Student: What is the target, and where does the binder sit?

Tutor: It is Esterase I from Bacteroidota. The site is a strand flanked by helices, and the binder's first strand pairs with it through backbone hydrogen bonds. Every structure and binding effect here comes from computation, not experiment.

Student: The target sequence is: MIVNFIEEACKTHKLDAKNVTLLGFSQGCILSLAVALSYPQKIKNVIGLSGYLNKDILKQDFEKQNFTGLNIYVSHGASDQIIPVEWARATAPELQRLHINFVYEEFPVGHGVSPQNFYSFRDWLKSKS

The starting minibinder, our first reference, is: MKSLILILAPKGYIKPVKKFVKEIKIPDNFFIIKIKDKKGESKKELLEFLKKNKIDNAVVEVL

Co-folded model of the target and the binder:
């Protein structure tokens, strides 16, 4: 399980287990969102690029958890031909319904990360440090 | 205390993520784990979970 790996890595390398960031692209974004919403006490930040929230892979009863400490940045390419932007756009209402602190941005690109996208999530992450 | 960034991306899409890591890298705190060939049960479970979710590679970074 990915949270077990995170806990072991933090112990082994003496890292702050209260300050874990997931940075996911494409399928990695889908997984990162799923992990963070399933185990919000284990994850501080998500940077989710070019993916979407897939509720089918979330832990059962995930809505009953406390999301106060979770911060999410999500972005998507407006002309993405691999993952339709409409799927990414549906992420924001779900995060809002759960009262999760988030930012959603679109960039005029396909399935990828432009320099502008990169600088945006870099600056966002710095603001969370 | 150092912070962990876990980077998850399909094979072949790691380039933009590596560029980000270089930009915010703290030289003495950088930590990367490649999860393609692993010894140990927790890493084996992680690789199976990633494969099920169509993720071929993961990189672990420390801020």
């Amino acid at each position: 399980m990915i949270v077990n790996f995170i806990e072991e890595a933090c112990k082994t390398h003496k890292l702050d287990a209260k300050n874990v960031t997931l940075l996911g692209f494409s399928q990695g974004c889908i997984l990162s969102l799923a992990v963070a919403l399933s185990y919000p006490q284990k994850i501080k930040n998500v940077i989710g690029l070019s993916g979407y929230l897939n509720k089918d892979i979330l832990k059962q009863d995930f809505e009953k958890q406390n999301f106060t400490g979770l911060n999410i940045y999500v972005s998507h390419g407006a002309s993405d031909q691999i993952i339709p932007v409409e799927w990414a756009r549906a992420t924001a209402p779900e995060l809002q319904r759960l009262h999760i602190n988030f930012v959603y941005e679109e960039f005029p690109v396909g399935h990828g990360v432009s320099p502008q996208n990169f600088y945006s999530f870099r600056d966002w992450l710095k603001s969370k440090s | 205390m150092k912070s962990l960034i876990l980077i998850l991306a399909p094979k072949g899409y790691i380039k933009p993520v590596k560029k980000f890591v270089k930009e915010i890298k703290i030289p003495d705190n950088f930590f990367i784990i490649k999860i393609k060939d692993k010894k140990g049960e927790s890493k084996k479970e992680l690789l199976e979970f990633l494969k099920k979710n169509k993720i071929d590679n993961a990189v672990v970074e420390v801020l």

If we mutate the binder's tyrosine 13 to phenylalanine, isoleucine 14 to leucine and proline 16 to isoleucine, is binding weaker or stronger?

Tutor: Probably neither; the predictions are roughly equal, so the reference stays. Either ring at position 13 rests against target Phe25, suggesting the hydroxyl is dispensable here. The other two positions, in the first helix, make no stable contact before or after.

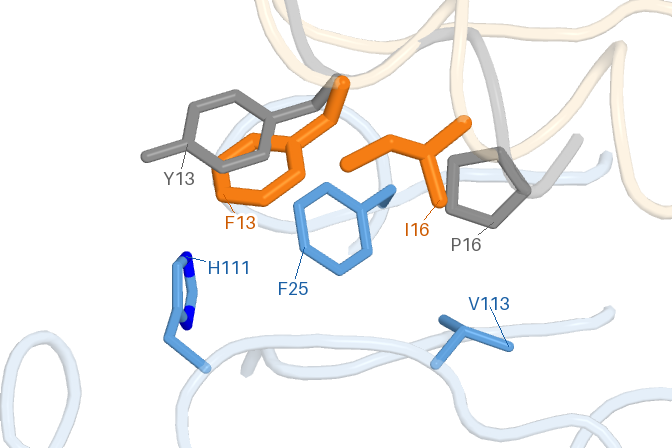
Tyrosine 13 to phenylalanine and proline 16 to isoleucine near target Phe25, with old side chains gray, new ones orange and target residues blue. In every panel, a dashed line is a polar contact in that particular model; the text counts only contacts that most of the models share.

Student: Is serine 3 to lysine with isoleucine 26 to aspartate an upgrade?

Tutor: Yes, a large predicted upgrade, and it becomes the reference. Position 3 still touches target Asn19 but loses its hydrogen bond, while loop position 26 has no steady contact either way. The binder shifts, bringing its Lys19 against target Phe118 and into a hydrogen bond with target Tyr119. Either mutation could be responsible.

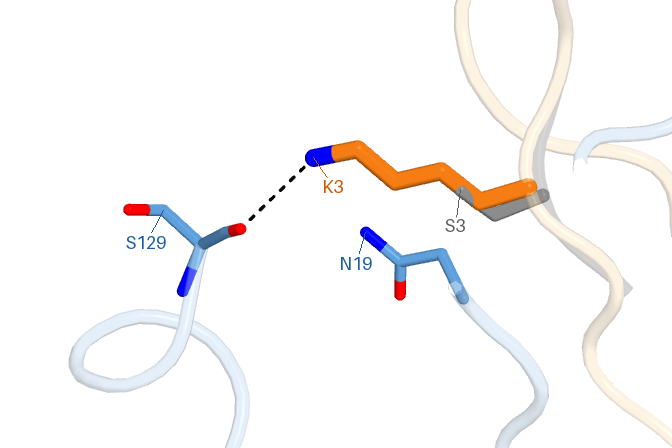
Serine 3 to lysine near target Asn19 and Ser129.

Student: True or false: isoleucine 24 to phenylalanine with valine 62 to aspartate weakens binding.

Tutor: True, predicted binding becomes much weaker. In the first helix, position 24 keeps target Arg122 and trades Lys126 for Leu125; position 62 stays out of contact. The binder moves, separating its Lys19 from target Tyr119 and its Phe20 from target Leu125.

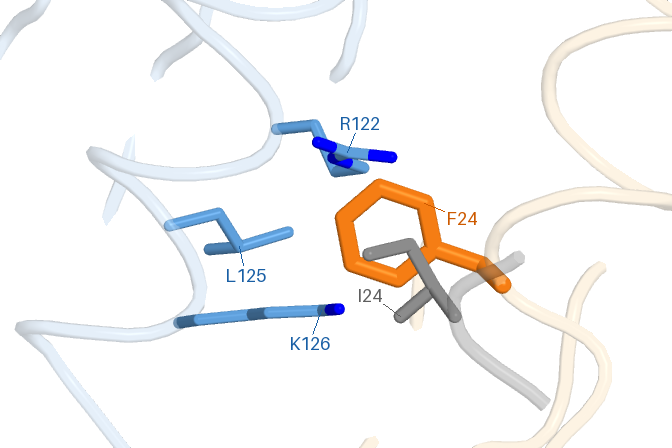
Isoleucine 24 to phenylalanine near target Arg122, Leu125 and Lys126.

Student: Would isoleucine 5 to valine with glutamate 61 to aspartate bind more weakly than the reference, or more strongly?

Tutor: Far more weakly, by prediction. Position 5 only grazes the target strand either way, but the shorter Asp61 loses target Phe5. The binder shifts, and its Glu23 loses a salt bridge with target Arg122.

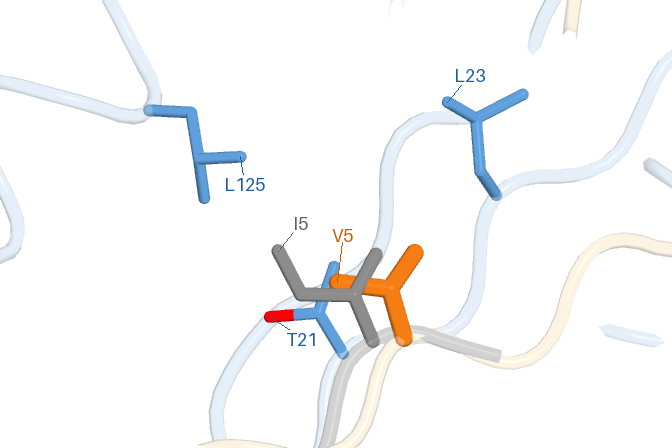
Isoleucine 5 to valine near target Thr21, Leu23 and Leu125.

Student: Is combining isoleucine 32 to leucine, valine 59 to isoleucine and glutamate 61 to aspartate an upgrade?

Tutor: No, a large computed downgrade. Strand positions 32 and 61 both lose target Phe5, position 59 loses its faint touch on target His13, and the binder moves. Even conservative mutations may spoil a fit that depends on shape and reach.

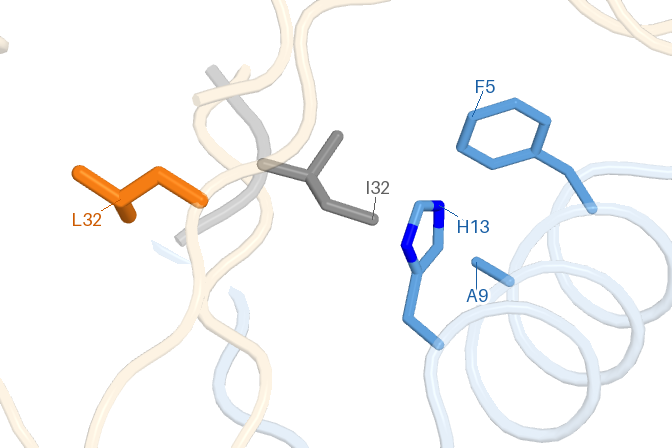
Isoleucine 32 to leucine near target Phe5, Ala9 and His13.

Student: True or false: isoleucine 14 to valine with isoleucine 24 to phenylalanine weakens binding.

Tutor: True, the modelled loss is large. Position 14 stays out of contact, while Phe24 adds target Leu125 to the old contacts. But the binder shifts, its Phe20 loses that same leucine, and the salt bridge to target Arg122 breaks.

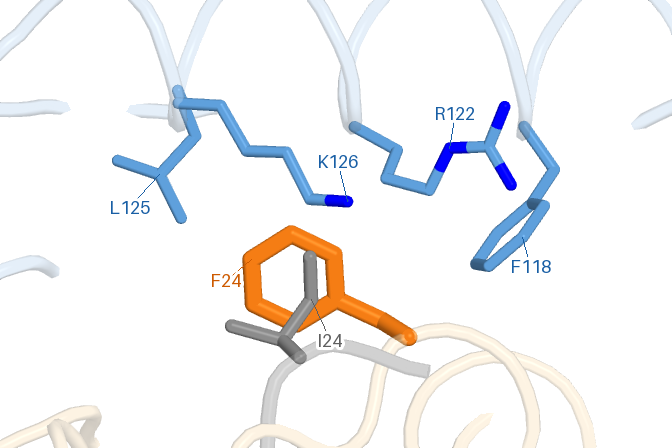
Isoleucine 24 to phenylalanine near target Phe118, Arg122, Leu125 and Lys126.

Student: Would leucine 4 to serine with leucine 6 to tyrosine make binding weaker or stronger?

Tutor: Weaker, the prediction says. Both keep their backbone pairing, but Ser4 loses target Val20. Tyr6 gives up target Ile2, reaches target Ala9 and Val20, and hydrogen bonds to the backbone of target Ile6. This greasy patch may prefer leucines to more polar residues.

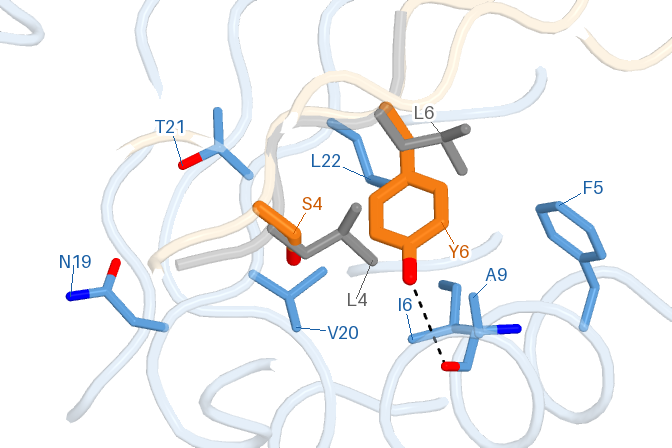
Leucine 4 to serine and leucine 6 to tyrosine near target Ile6, Val20 and Leu22.

Student: Is the design with lysine 3 to serine, leucine 6 to isoleucine and phenylalanine 20 to isoleucine an upgrade?

Tutor: No, a steep predicted downgrade. Ser3 still touches target Asn19, but position 6 loses target Ile2, and position 20 loses target Leu23 and Leu125. Isoleucine may be too small to span the target's strand and helix as the ring does.

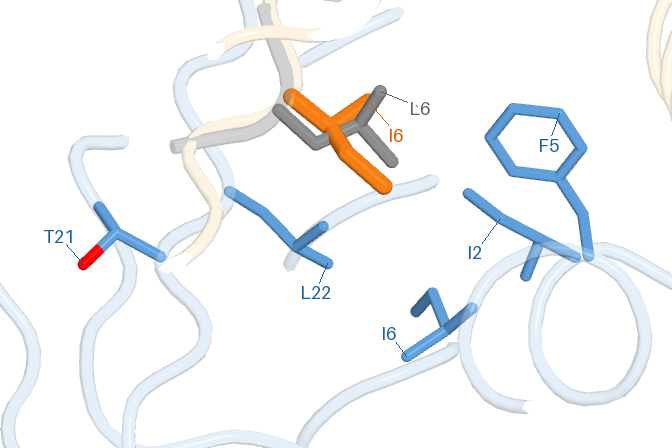
Leucine 6 to isoleucine near target Ile2, Phe5 and Leu22.

Student: True or false: lysine 3 to serine with lysine 52 to glutamate weakens binding.

Tutor: False; computed binding barely shifts, and the reference stays. Ser3 regains its hydrogen bond to target Asn19, and position 52 remains out of contact. This hints that the earlier gain owes more to binder Asp26 than to Lys3.

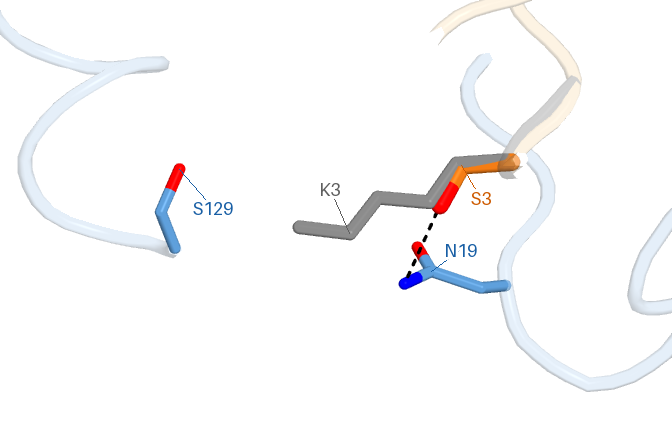
Lysine 3 to serine near target Asn19 and Ser129.

Student: Would lysine 2 to leucine with leucine 4 to glutamine bind more weakly or more strongly?

Tutor: Much more weakly is the expectation. In the reference, Lys2 bonds to target Asp16 through the backbone, and Leu4 lies against target Leu15 and Val20. Polar glutamine may suit those neighbours poorly, but this design cannot be placed reliably, so its contacts are unknown.

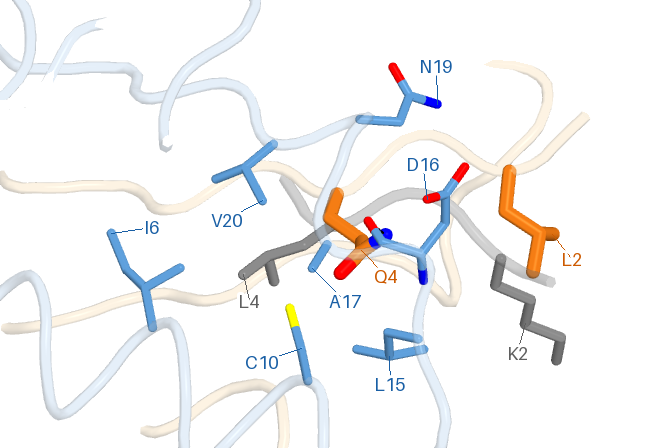
Lysine 2 to leucine and leucine 4 to glutamine near target Leu15, Asp16 and Val20.

Student: Is leucine 6 to isoleucine with tyrosine 13 to tryptophan an upgrade?

Tutor: No, a large modelled downgrade. Trp13 keeps target Phe25 and Val113, but position 6 again loses target Ile2, and the binder shifts. Isoleucine's branching near the backbone may fit poorly, though neither design containing it isolates that mutation.

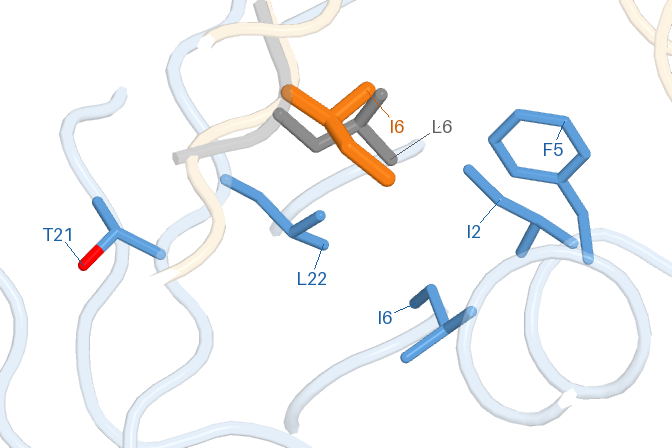
Leucine 6 to isoleucine near target Ile2, Phe5 and Ile6.

Student: True or false: proline 16 to alanine, lysine 19 to arginine and phenylalanine 30 to leucine together weaken binding.

Tutor: False; predicted binding hardly changes, so none is kept. Position 16 goes from grazing target Phe118 to resting on target Phe25. Arg19 preserves the hydrogen bond to target Tyr119, and Leu30 still meets target His13 and Leu15, so both seem adequate substitutes.

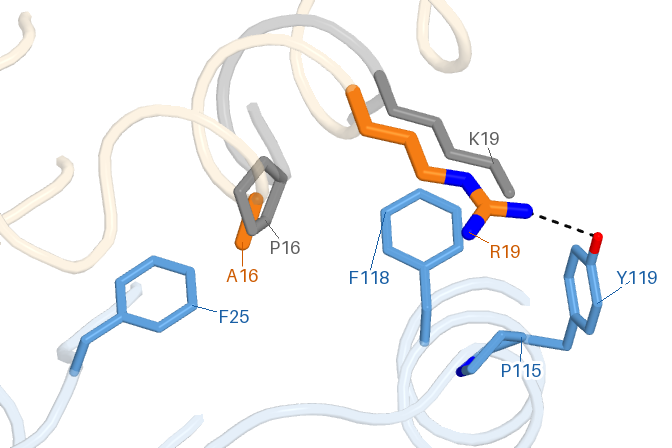
Proline 16 to alanine and lysine 19 to arginine near target Phe25, Phe118 and Tyr119.

Student: With leucine 8 to valine, phenylalanine 20 to leucine and isoleucine 24 to glutamate, is binding weaker or stronger?

Tutor: Far weaker in the prediction, with no dependable bound arrangement. In the reference, Leu8 touches target Ile2 and Leu31, while Phe20 and Ile24 cover the target helix bearing Phe118 and Arg122. Shrinking two hydrophobic side chains and charging a third plausibly removes too much packing.

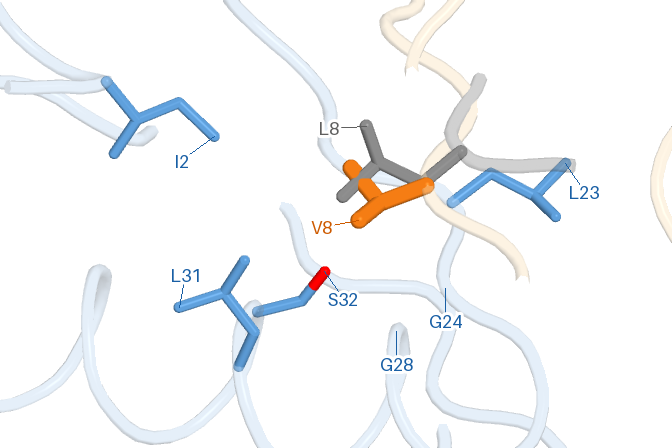
Leucine 8 to valine near target Ile2, Leu23 and Leu31.

Student: Is combining methionine 1 to asparagine, valine 59 to glutamine and glutamate 61 to threonine an upgrade?

Tutor: No, more of a predicted sidegrade, leaving the reference unchanged. Asn1 adds target Lys14 and Gln59 hydrogen bonds to target His13, but Thr61 only brushes target Phe5. The gains and losses may cancel.

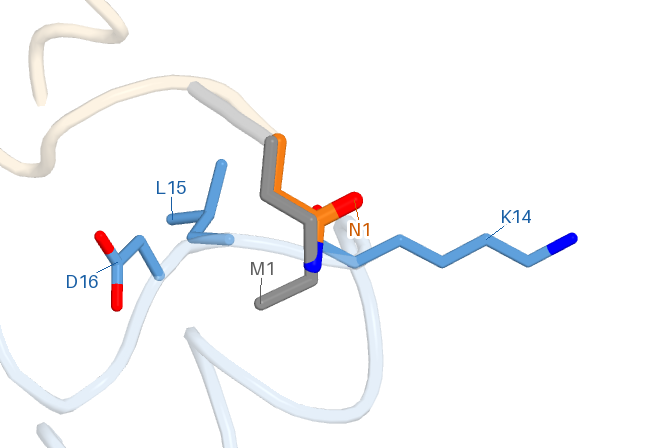
Methionine 1 to asparagine near target Lys14, Leu15 and Asp16.

Student: True or false: methionine 1 to phenylalanine, isoleucine 5 to leucine and glutamate 61 to leucine together weaken binding.

Tutor: True, computed binding falls sharply. Leu5 sits more firmly on target Thr21, but Phe1 loses target Leu15 and Leu61 loses target Phe5. The binder shifts, and its Lys19 leaves target Phe118 and Tyr119.

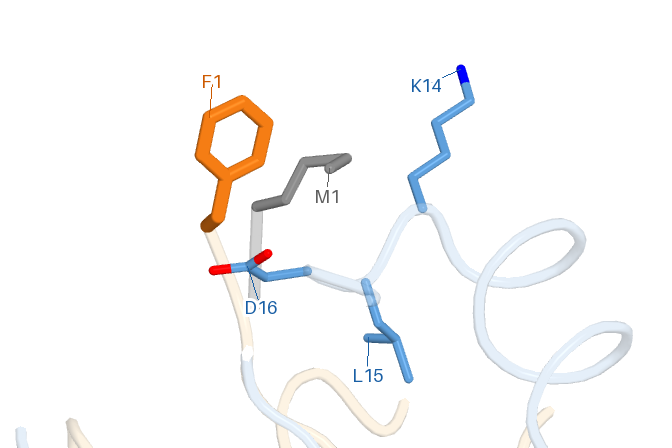
Methionine 1 to phenylalanine near target Lys14, Leu15 and Asp16.

Student: Would isoleucine 24 to phenylalanine, asparagine 53 to glutamate and valine 62 to aspartate make binding weaker or stronger?

Tutor: Stronger, by prediction, and this becomes the reference. Phe24 adds target Leu125 while keeping target Arg122 and Lys126, this time without the binder shifting. Positions 53 and 62 have no stable contact before or after. Only Glu53, in the second helix, separates this from the much poorer design with the other two mutations, so it matters in this combination, though its contacts don't explain why.

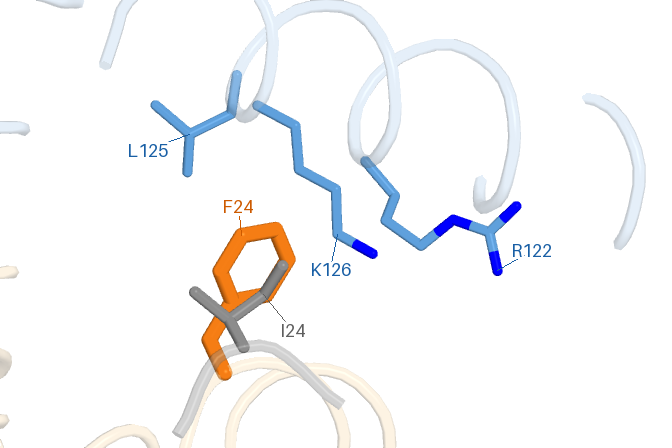
Isoleucine 24 to phenylalanine beside target Arg122, Leu125 and Lys126.

Student: Which design is best overall?

Tutor: That one, predicted to bind far better than the start, with a confidently modelled interface. It carries serine 3 to lysine, isoleucine 24 to phenylalanine, isoleucine 26 to aspartate, asparagine 53 to glutamate and valine 62 to aspartate.

Its sequence is: MKKLILILAPKGYIKPVKKFVKEFKDPDNFFIIKIKDKKGESKKELLEFLKKEKIDNAVVEDL

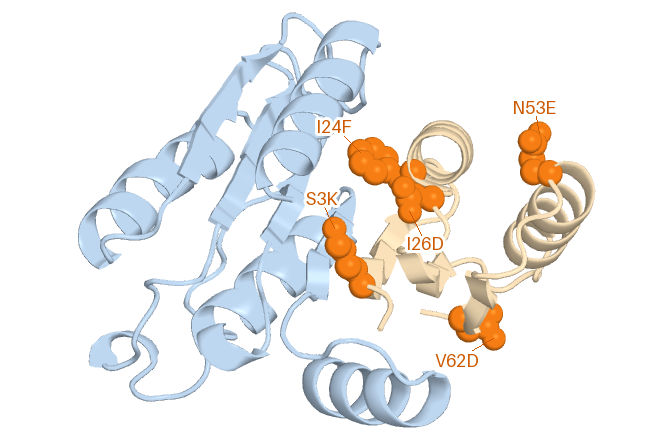
The final complex, with the target pale blue, the binder pale orange and side chains that differ from the start as orange spheres.

Student: So what does this target want from a binder?

Tutor: The predictions favor a first strand paired with target Asn19 through Phe25, with leucines at binder positions 4, 6 and 8, followed by an aromatic ring at 13 against target Phe25. On the binder's helix, they favor lysine or arginine at 19 for target Tyr119, phenylalanine at 20 for the hydrophobic patch around target Phe121, and glutamate at 23 for target Arg122. Position 24 suits a hydrophobic residue, though phenylalanine comes out ahead only alongside Glu53 and Asp62. Binder Ile32 and Glu61 cover target Phe5.

They disfavor designs with polar residues at 4, isoleucine at 6, smaller side chains at 20, or aspartate or leucine at 61. Because these mutations come in groups, each preference is an inference, and a new local contact is worth weighing against whatever the binder loses elsewhere.